Design review of an antibody Fv against the SPP1 head-tail adaptor

The surface covered by the starting antibody is the C-terminal helix of the bacteriophage SPP1 head-tail adaptor, along with the acidic residue that ends the chain. The helix offers aromatic and aliphatic side chains with polar ones among them. All structures and binding changes described here come from computation, and none has been observed in an experiment.

Target sequence: MLVQLLFSIFIKIIKTKQIMAKKTFKDTDGTSFQDVVITTSVANLTKIFGEPDNNNTGEDKVNFVWDMETDEGNVFTIYDWKVGRPLDLDEPVEWHIGARSRSIASDASYEILRELGNLFD

Starting design: VH: QVQLVQSGSELKKPGASVRISCKASGYSSAAILINWVRQAPGQGLEWMGWINTATGKTTYAQAFTGRFVFSLDTSVNTAYLQINSLEAGDTAVYYCARPKNQYSLYFQYWGQGTLVTVSS VL: QSALTQPPSASGSPGQSVTISCTGTSSEVDSLNFVSWYQQHPGSAPKLIIYEVRKRPSGVPDRFSGSKSGNTASLTVSGLQAEDEADYYCSSPLSNYRWVFGGGTKLTVL

Predicted complex (target, then binder):
């Protein structure tokens, strides 16, 4: 029973990683804002992608950053821009998508929306 | 639980205007894209654009920039499609459709369709 | 015209399997990771049967399945039944929250 449960959890984790955007250790140098945004909360992004880099003081240009890669391994970033105050974790925020191209940013945004949609199913 | 109920069929002459309604019931009031889809007789589905129920922002497919106007009355949870200067080629069934939730990229809920017939 | 191409017709006998293709014809639909499929019976509104390539909404029988390979998505209807006779449309989002439908496939059950 326990071994089969752990195996089932393991298979689900593997399947999830094969078809979702994920945090990356890849170099994000050369990414920039591509006029693509997603509106959601810090809490929601943390639930689907884990913990961001953060300094939620409002004193820096960003409060939160996720360094990410798409299903196909293309790097992108998710960050708030010049909010000027700390964010409440549950408030909706307009997140900038940084990428090396508009096409990558568009793909990334839809992958993020897919994971958000799954979260609220 | 979400239901989209559209107004009844319309028979119009060229040059007139028509306004189709799409009333939502049994749903949350979260920001949702109400999409409009046209189907001419014997033809396929054609995406026309959407209106955002929270902001009123609209997007139109290129072929529908002009005589087609999306609007809202949030007090009665109703979206509208207005077609001005009707032409014979506007004869079609018009559907409203929406995603399951604000994050979905697929149309879970559809209205029953409204037939607009334009003839002289 | 459409960025998604479907065959105009398909047919099969009861109990057989039929596969309907949906091919991206432009860079706007090159991944097809978000394709959805709609079934439409005559006189009725479309009904969602597959989303995100292979997921089924509640109430859709598992004899409907989806897949993709390269720039082609596929809908397979197995154990074909008379009520499966309908028009089938694929759809995909494009950039900036815009959508496209394929031209549709008329499935005939022989």
């Amino acid at each position: 029973m326990l071994v089969q449960l752990l195996f089932s959890i393991f298979i689900k984790i593997i399947k999830t990683k094969q078809i979702m955007a994920k945090k990356t250790f890849k170099d994000t140098d050369g990414t920039s804002f591509q006029d693509v945004v997603i509106t959601t909360s810090v809490a929601n992004l943390t639930k689907i992608f884990g913990e961001p880099d953060n300094n939620n003081t409002g004193e820096d240009k960003v409060n939160f950053v996720w360094d990410m890669e798409t299903d196909e391994g293309n790097v992108f970033t998710i960050y708030d821009w010049k909010v000027g105050r700390p964010l409440d974790l549950d408030e909706p925020v307009e997140w900038h998508i940084g990428a090396r191209s508009r096409s990558i940013a568009s793909d990334a945004s839809y992958e993020i929306l897919r994971e958000l949609g799954n979260l609220f199913d | 639980q979400v239901q989209l109920v559209q107004s009844g069929s319309e028979l119009k002459k060229p040059g007139a205007s028509v306004r189709i309604s799409c009333k939502a019931s049994g749903y949350s009031s979260a920001a949702i894209l109400i999409n409009w889809v046209r189907q001419a007789p014997g033809q396929g589905l054609e995406w026309m654009g959407w209106i955002n129920t929270a902001t009123g922002k609209t997007t139109y497919a290129q072929a529908f920039t002009g005589r087609f106007v999306f609007s809202l009355d949030t007090s009665v949870n109703t979206a509208y499609l207005q077609i001005n200067s009707l032409e014979a080629g506007d004869t079609a069934v018009y559907y409203c459709a929406r995603p399951k939730n604000q994050y979905s990229l697929y149309f879970q809920y559809w209205g029953q369709g409204t037939l607009v017939t334009v003839s002289s | 015209q459409s960025a998604l191409t479907q065959p105009p017709s398909a047919s099969g006998s009861p109990g057989q399997s039929v596969t309907i293709s949906c091919t991206g014809t432009s860079s706007e639909v090159d991944s097809l990771n978000f394709v959805s499929w709609y079934q439409q019976h005559p006189g009725s509104a479309p009904k969602l049967i597959i989303y995100e390539v292979r997921k089924r909404p509640s109430g859709v029988p598992d004899r409907f399945s989806g897949s993709k390979s390269g720039n082609t998505a596929s809908l397979t209807v197995s154990g074909l039944q008379a009520e499966d006779e309908a028009d089938y449309y694929c759809s995909s989002p494009l950039s900036n929250y815009r959508w496209v439908f394929g031209g549709g496939t008329k499935l005939t059950v022989l």

Numbering runs sequentially along each chain and follows no antibody scheme. At the start, target Y110 is surrounded by heavy L105 and light F34, P93 and Y97. Further along the helix, light E52 rests against target R114, light K55 hydrogen-bonds to target N118, and heavy K100 forms a salt bridge with target D121. Each variant is made from, and compared with, the best design so far, called the incumbent.

The first variant is heavy Y103V with light S95K. The tyrosine, in CDR-H3, lies across target L113, L116, G117 and F120, while the serine, in CDR-L3, only grazes target S106 and Y110. The pair is predicted to bind far worse, and the model cannot place it reliably on the target. Valine is probably too short to cover the tyrosine's patch, and lysine may bring a charge into a tight space, but the two effects cannot be separated.

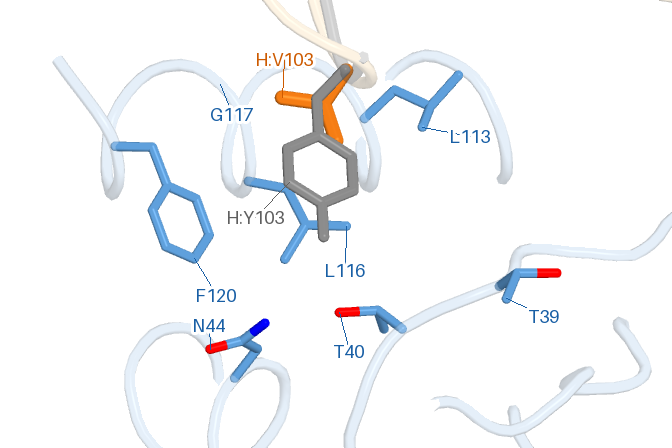
Heavy Y103V, overlaid on the earlier design's pose near target L113, L116, G117 and F120, with the old side chain gray, the new one orange and target residues blue. Here and below, any dashes link polar atoms that lie close in one sampled model; the description keeps to bonds found in a majority of the models.

Light L94E changes a CDR-L3 residue that makes a backbone hydrogen bond with target Y110. This variant is predicted to bind much worse and has no dependable pose. Glutamate keeps the same backbone atoms, so that contact alone does not explain the loss. The leucine may help hold the loop in shape.

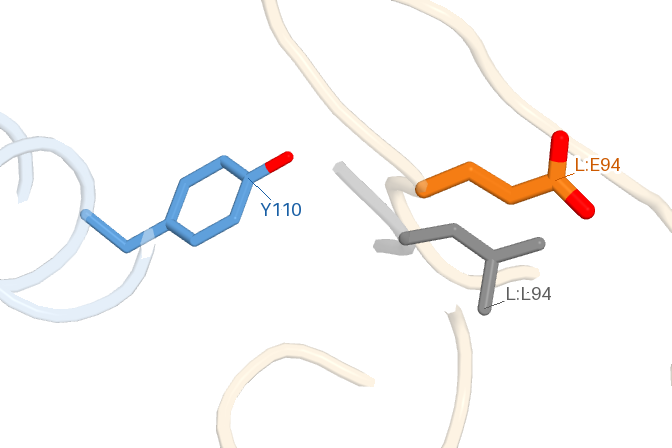
Light L94E beside target Y110.

Light N33R/L94V changes the same leucine along with a CDR-L1 asparagine that brushes target D71 and E72. It is predicted to bind worse, again with an uncertain pose. Arginine might seem a natural partner for those acids, but no salt bridge can be established. Either edit could be responsible, although the result fits a preference for leucine at light 94. The starting design remains the incumbent.

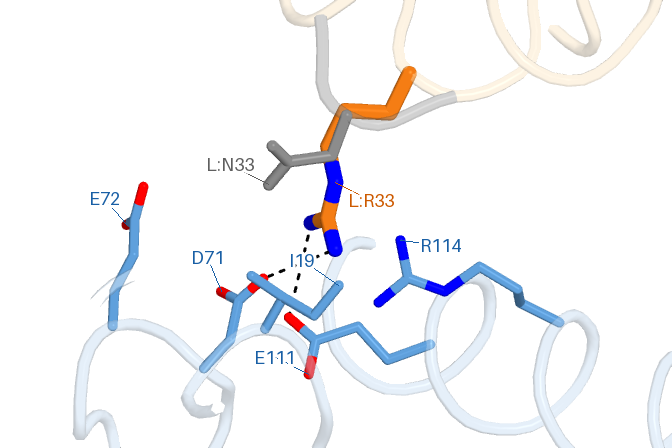
Light N33R with target D71, E72, E111 and R114 nearby.

Light S95I returns to the serine that skims target S106 and Y110. The variant is predicted to bind better and becomes the incumbent. Isoleucine sits against target V36, R102 and S106 and makes a backbone hydrogen bond with Y110. Elsewhere, heavy N101 bonds to the backbone of target G117, heavy Y103 reaches target T40, and light D30 bonds to target S106, while light Y97 loses its backbone bond with Y110. The branched, nonpolar side chain appears to fill a space between the helix and a neighboring strand that serine leaves open.

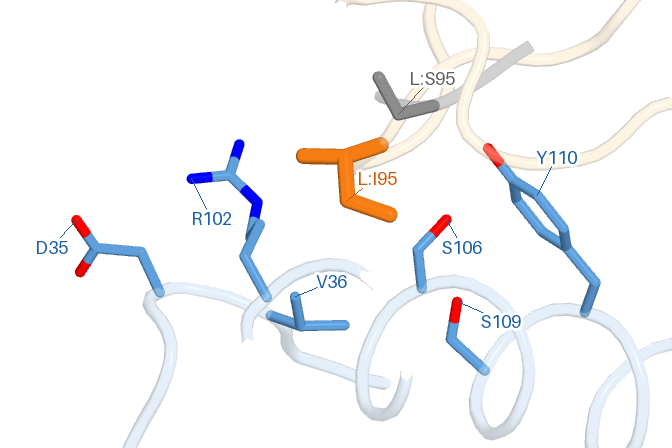
Light S95I among target V36, R102, S106 and Y110.

Next comes light S31N/P93Y. In the incumbent, the CDR-L1 serine hydrogen-bonds to target D107, and the CDR-L3 proline touches target Y110 and shares a backbone hydrogen bond with it. With both edits the design is predicted to bind better, so both are carried forward. Light N31 now leans on Y110, and light Y93 covers Y110 and L113. Heavy K57 gains a salt bridge with target E94, light F34 reaches L113, and light Y97 reaches I38. In exchange, heavy N101 loses its bonds to target G117 and D121, and heavy Y103 leaves L113. Fuller burial of the helix's hydrophobic face is a plausible reason for the gain, though neither edit can claim it alone.

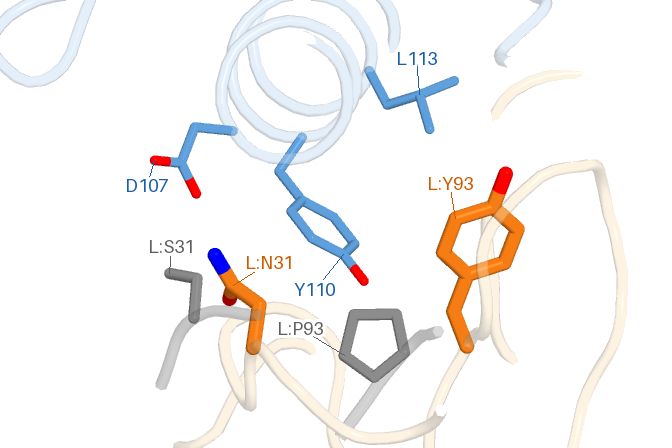
Light P93Y and S31N with target D107, Y110 and L113.

Heavy K100R alters a CDR-H3 lysine that, despite its salt bridge in the starting design, has no lasting target contact in the incumbent. Predicted binding is essentially unchanged, and the edit is not kept. Arginine finds no steady partner either, so this looks like an exchange of one positive charge for another outside the contact area.

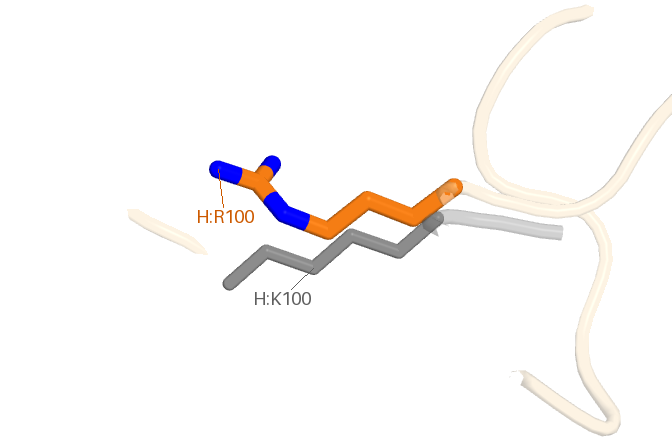
Heavy K100R, with no target residue close enough to be drawn.

Light D30E lengthens a CDR-L1 aspartate that hydrogen-bonds to target S106 and Y110. The variant is predicted to bind about as well as the incumbent, which stays in place. Glutamate keeps neither bond and makes no stable contact of its own. Those bonds seem to be worth little, perhaps because water can replace them.

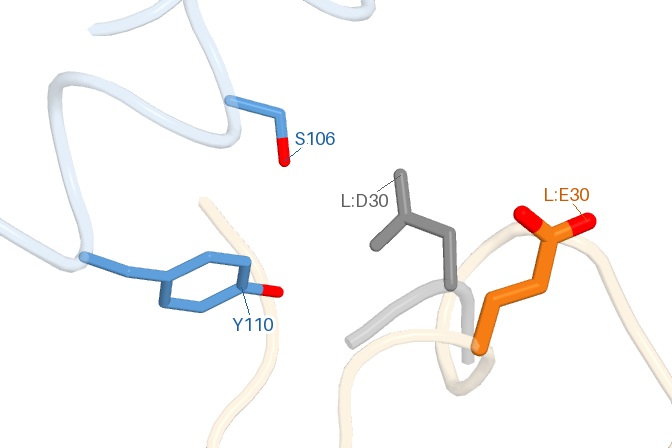
Light D30E near target S106 and Y110.

Light Y97F removes the hydroxyl from a CDR-L3 tyrosine that contacts target I38, T39 and L113 and hydrogen-bonds to the T39 backbone. This design is predicted to bind worse. Phenylalanine retains only the L113 contact, and light F34 loses its own contact with that residue. The hydroxyl probably ties the ring to the target's strand, a job that a purely nonpolar ring cannot do.

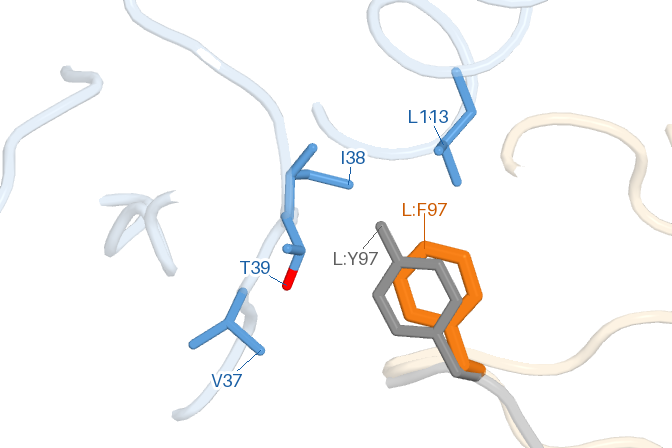
Light Y97F with target V37, I38, T39 and L113.

Heavy S104L/Q108D changes two CDR-H3 residues, neither of which consistently touches the target. The model predicts little difference in binding, and the incumbent stands. Heavy L104 settles against target G117, where the lack of a side chain leaves room on the helix, while heavy D108 stays out of contact. The added packing may be too small to matter, or the aspartate may offset it.

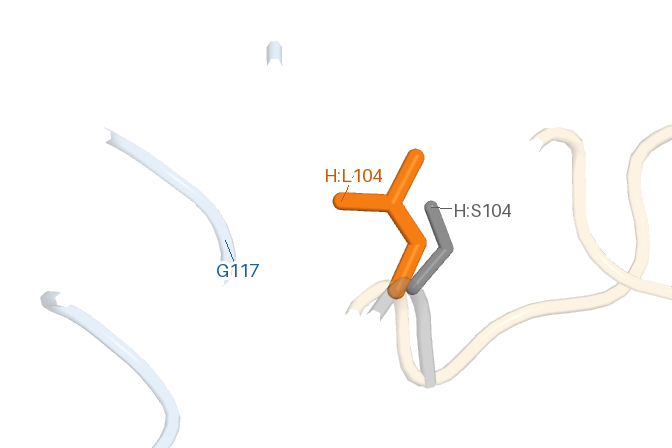
Heavy S104L beside target G117.

Heavy Y103L is paired with light D30E. By now the tyrosine hydrogen-bonds to target T40 and N44 and lies against T40, L116 and F120, and the aspartate still bonds to target S106 and Y110. The combination is predicted to bind worse. Leucine keeps only the F120 contact, and glutamate again has no steady partner. Since light D30E alone makes little difference, losing the tyrosine is the likelier cause. Leucine, like valine earlier, lacks both its reach and its hydroxyl.

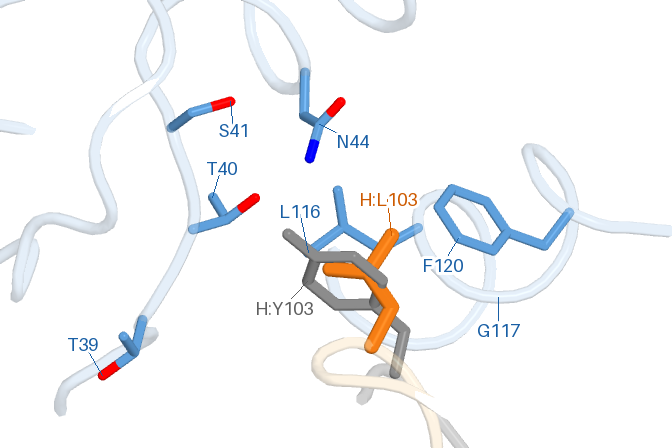
Heavy Y103L among target T40, N44, L116 and F120.

Another variant joins heavy S104L with light D30E, replacing the serine that has no regular contact and the aspartate bonded to target S106 and Y110. Together they are predicted to bind better, giving a new incumbent with both edits. Heavy L104 contacts target G117 and D121, while light E30 has no persistent contact. Heavy N101 gains a hydrogen bond to the backbone of target F120 and light Y51 gains one to D121, as heavy Y103 gives up its bond to T40. A firmer hold on the target's C-terminus may account for the gain. Neither edit helped in its earlier variants, however, and the contacts do not show why they work as a pair.

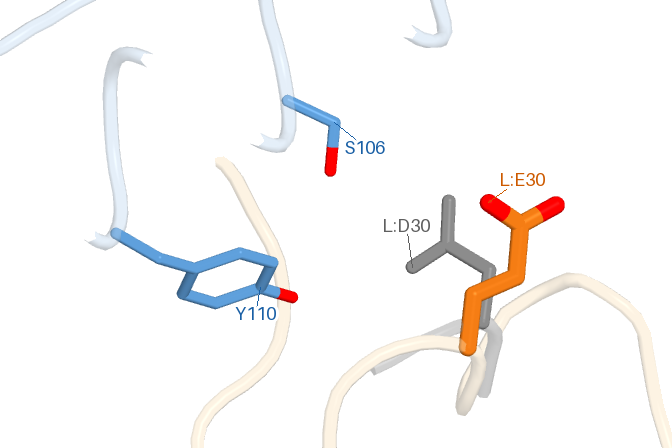
Light D30E, part of the paired edit, near target S106 and Y110.

Light Y97F is tried on this incumbent, where the tyrosine touches target I38 and T39 and bonds to the T39 backbone. Here it is predicted to bind far worse. The phenylalanine again contacts only target L113. Heavy Y103 recovers its bond to T40, but light F34 loses L113, and both heavy L104 and light Y51 lose target D121. Two losses from removing the same hydroxyl suggest that it helps seat the whole antibody.

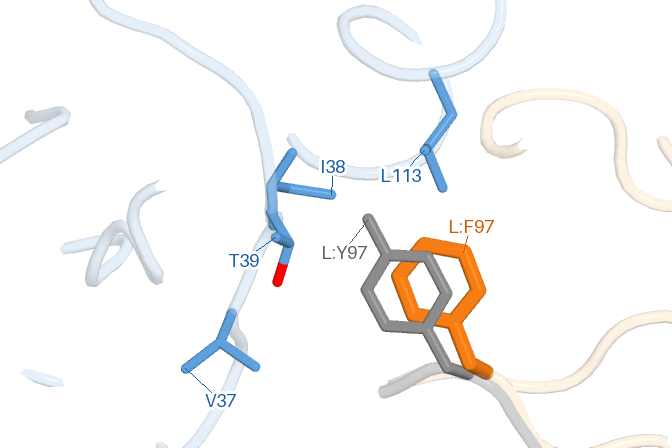
Light Y97F in the updated design, with target V37, I38, T39 and L113.

Heavy L104F/N96Q spans both chains, the N96Q edit being in the light chain. The leucine rests on target G117 and D121, and the CDR-L3 asparagine touches target V37 and hydrogen-bonds to the backbones of D35 and V37. The variant is predicted to bind much worse. Phenylalanine has no steady contact, and glutamine keeps only the D35 bond. Also gone are the bonds from heavy N101 to target F120 and from light Y51 to target D121, along with light F34's contact with L113. Either larger side chain may be a poor fit, and the blame cannot be divided.

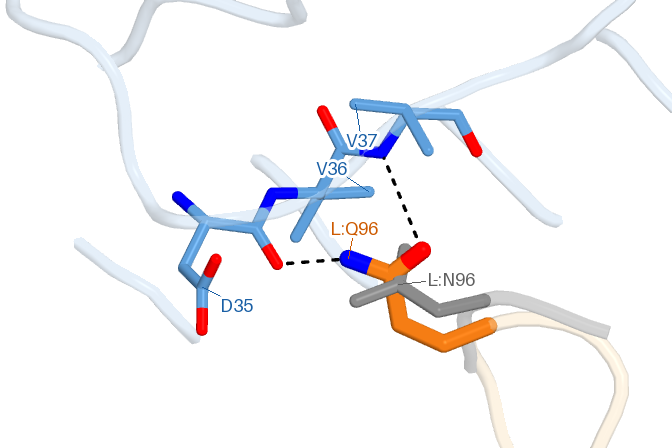
Light N96Q alongside target D35, V36 and V37.

Light Y93Q/I95D replaces the tyrosine on target Y110 and L113 and the isoleucine on target V36, S106 and Y110. This pair is predicted to bind far worse, with no trustworthy pose. Putting a polar amide and a negative charge against largely nonpolar surface is the likely problem, although their separate costs are unknown.

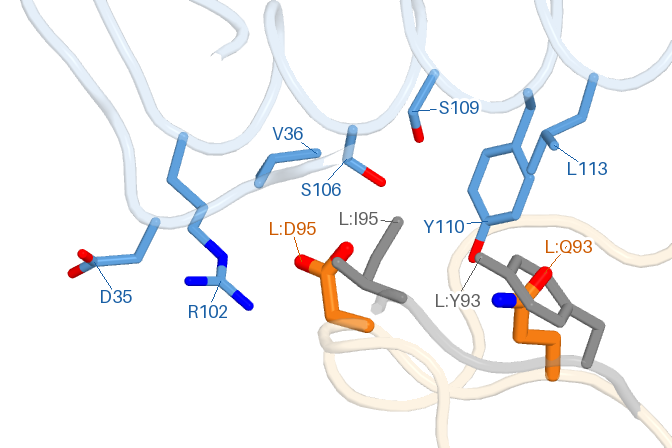
Light I95D and Y93Q, overlaid on the earlier design's pose near target V36, S106, Y110 and L113.

The best design overall carries heavy S104L and light D30E/S31N/P93Y/S95I. It is predicted to bind far better than the starting design, and its modelled interface is confident.

Final design: VH: QVQLVQSGSELKKPGASVRISCKASGYSSAAILINWVRQAPGQGLEWMGWINTATGKTTYAQAFTGRFVFSLDTSVNTAYLQINSLEAGDTAVYYCARPKNQYLLYFQYWGQGTLVTVSS VL: QSALTQPPSASGSPGQSVTISCTGTSSEVENLNFVSWYQQHPGSAPKLIIYEVRKRPSGVPDRFSGSKSGNTASLTVSGLQAEDEADYYCSSYLINYRWVFGGGTKLTVL

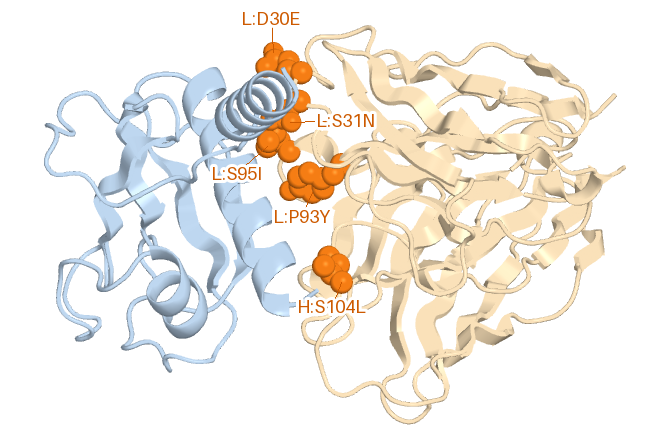
The whole final complex, with the target pale blue, the binder pale orange and the side chains that differ from the start as orange spheres.

The predictions favor a binder that covers the hydrophobic face of the C-terminal helix and also grips the neighboring strand. Around target Y110 and L113, the best design has aromatic rings at light 34 and 93, asparagine at light 31 and leucine at heavy 105. A branched, nonpolar residue at light 95 fills the space toward target V36. Along the strand, the predictions favor tyrosine at light 97 for its bond to the T39 backbone and, less certainly, asparagine at light 96.

Toward the end of the helix, they favor tyrosine at heavy 103, reaching target T40, N44 and F120, and leucine at heavy 104 over G117, the latter helping only alongside light D30E. Target D121 is held by light Y51 and K55, and target E94 by heavy K57, though none of these three binder residues is varied. Light E52 sits near the like charge of D121 and is also untested.

The predictions argue against removing the light Y97 hydroxyl, shrinking heavy Y103, replacing light L94, or enlarging heavy 104 and light 96 together. Every variant that puts a charge at light 94 or 95 is predicted to bind far worse.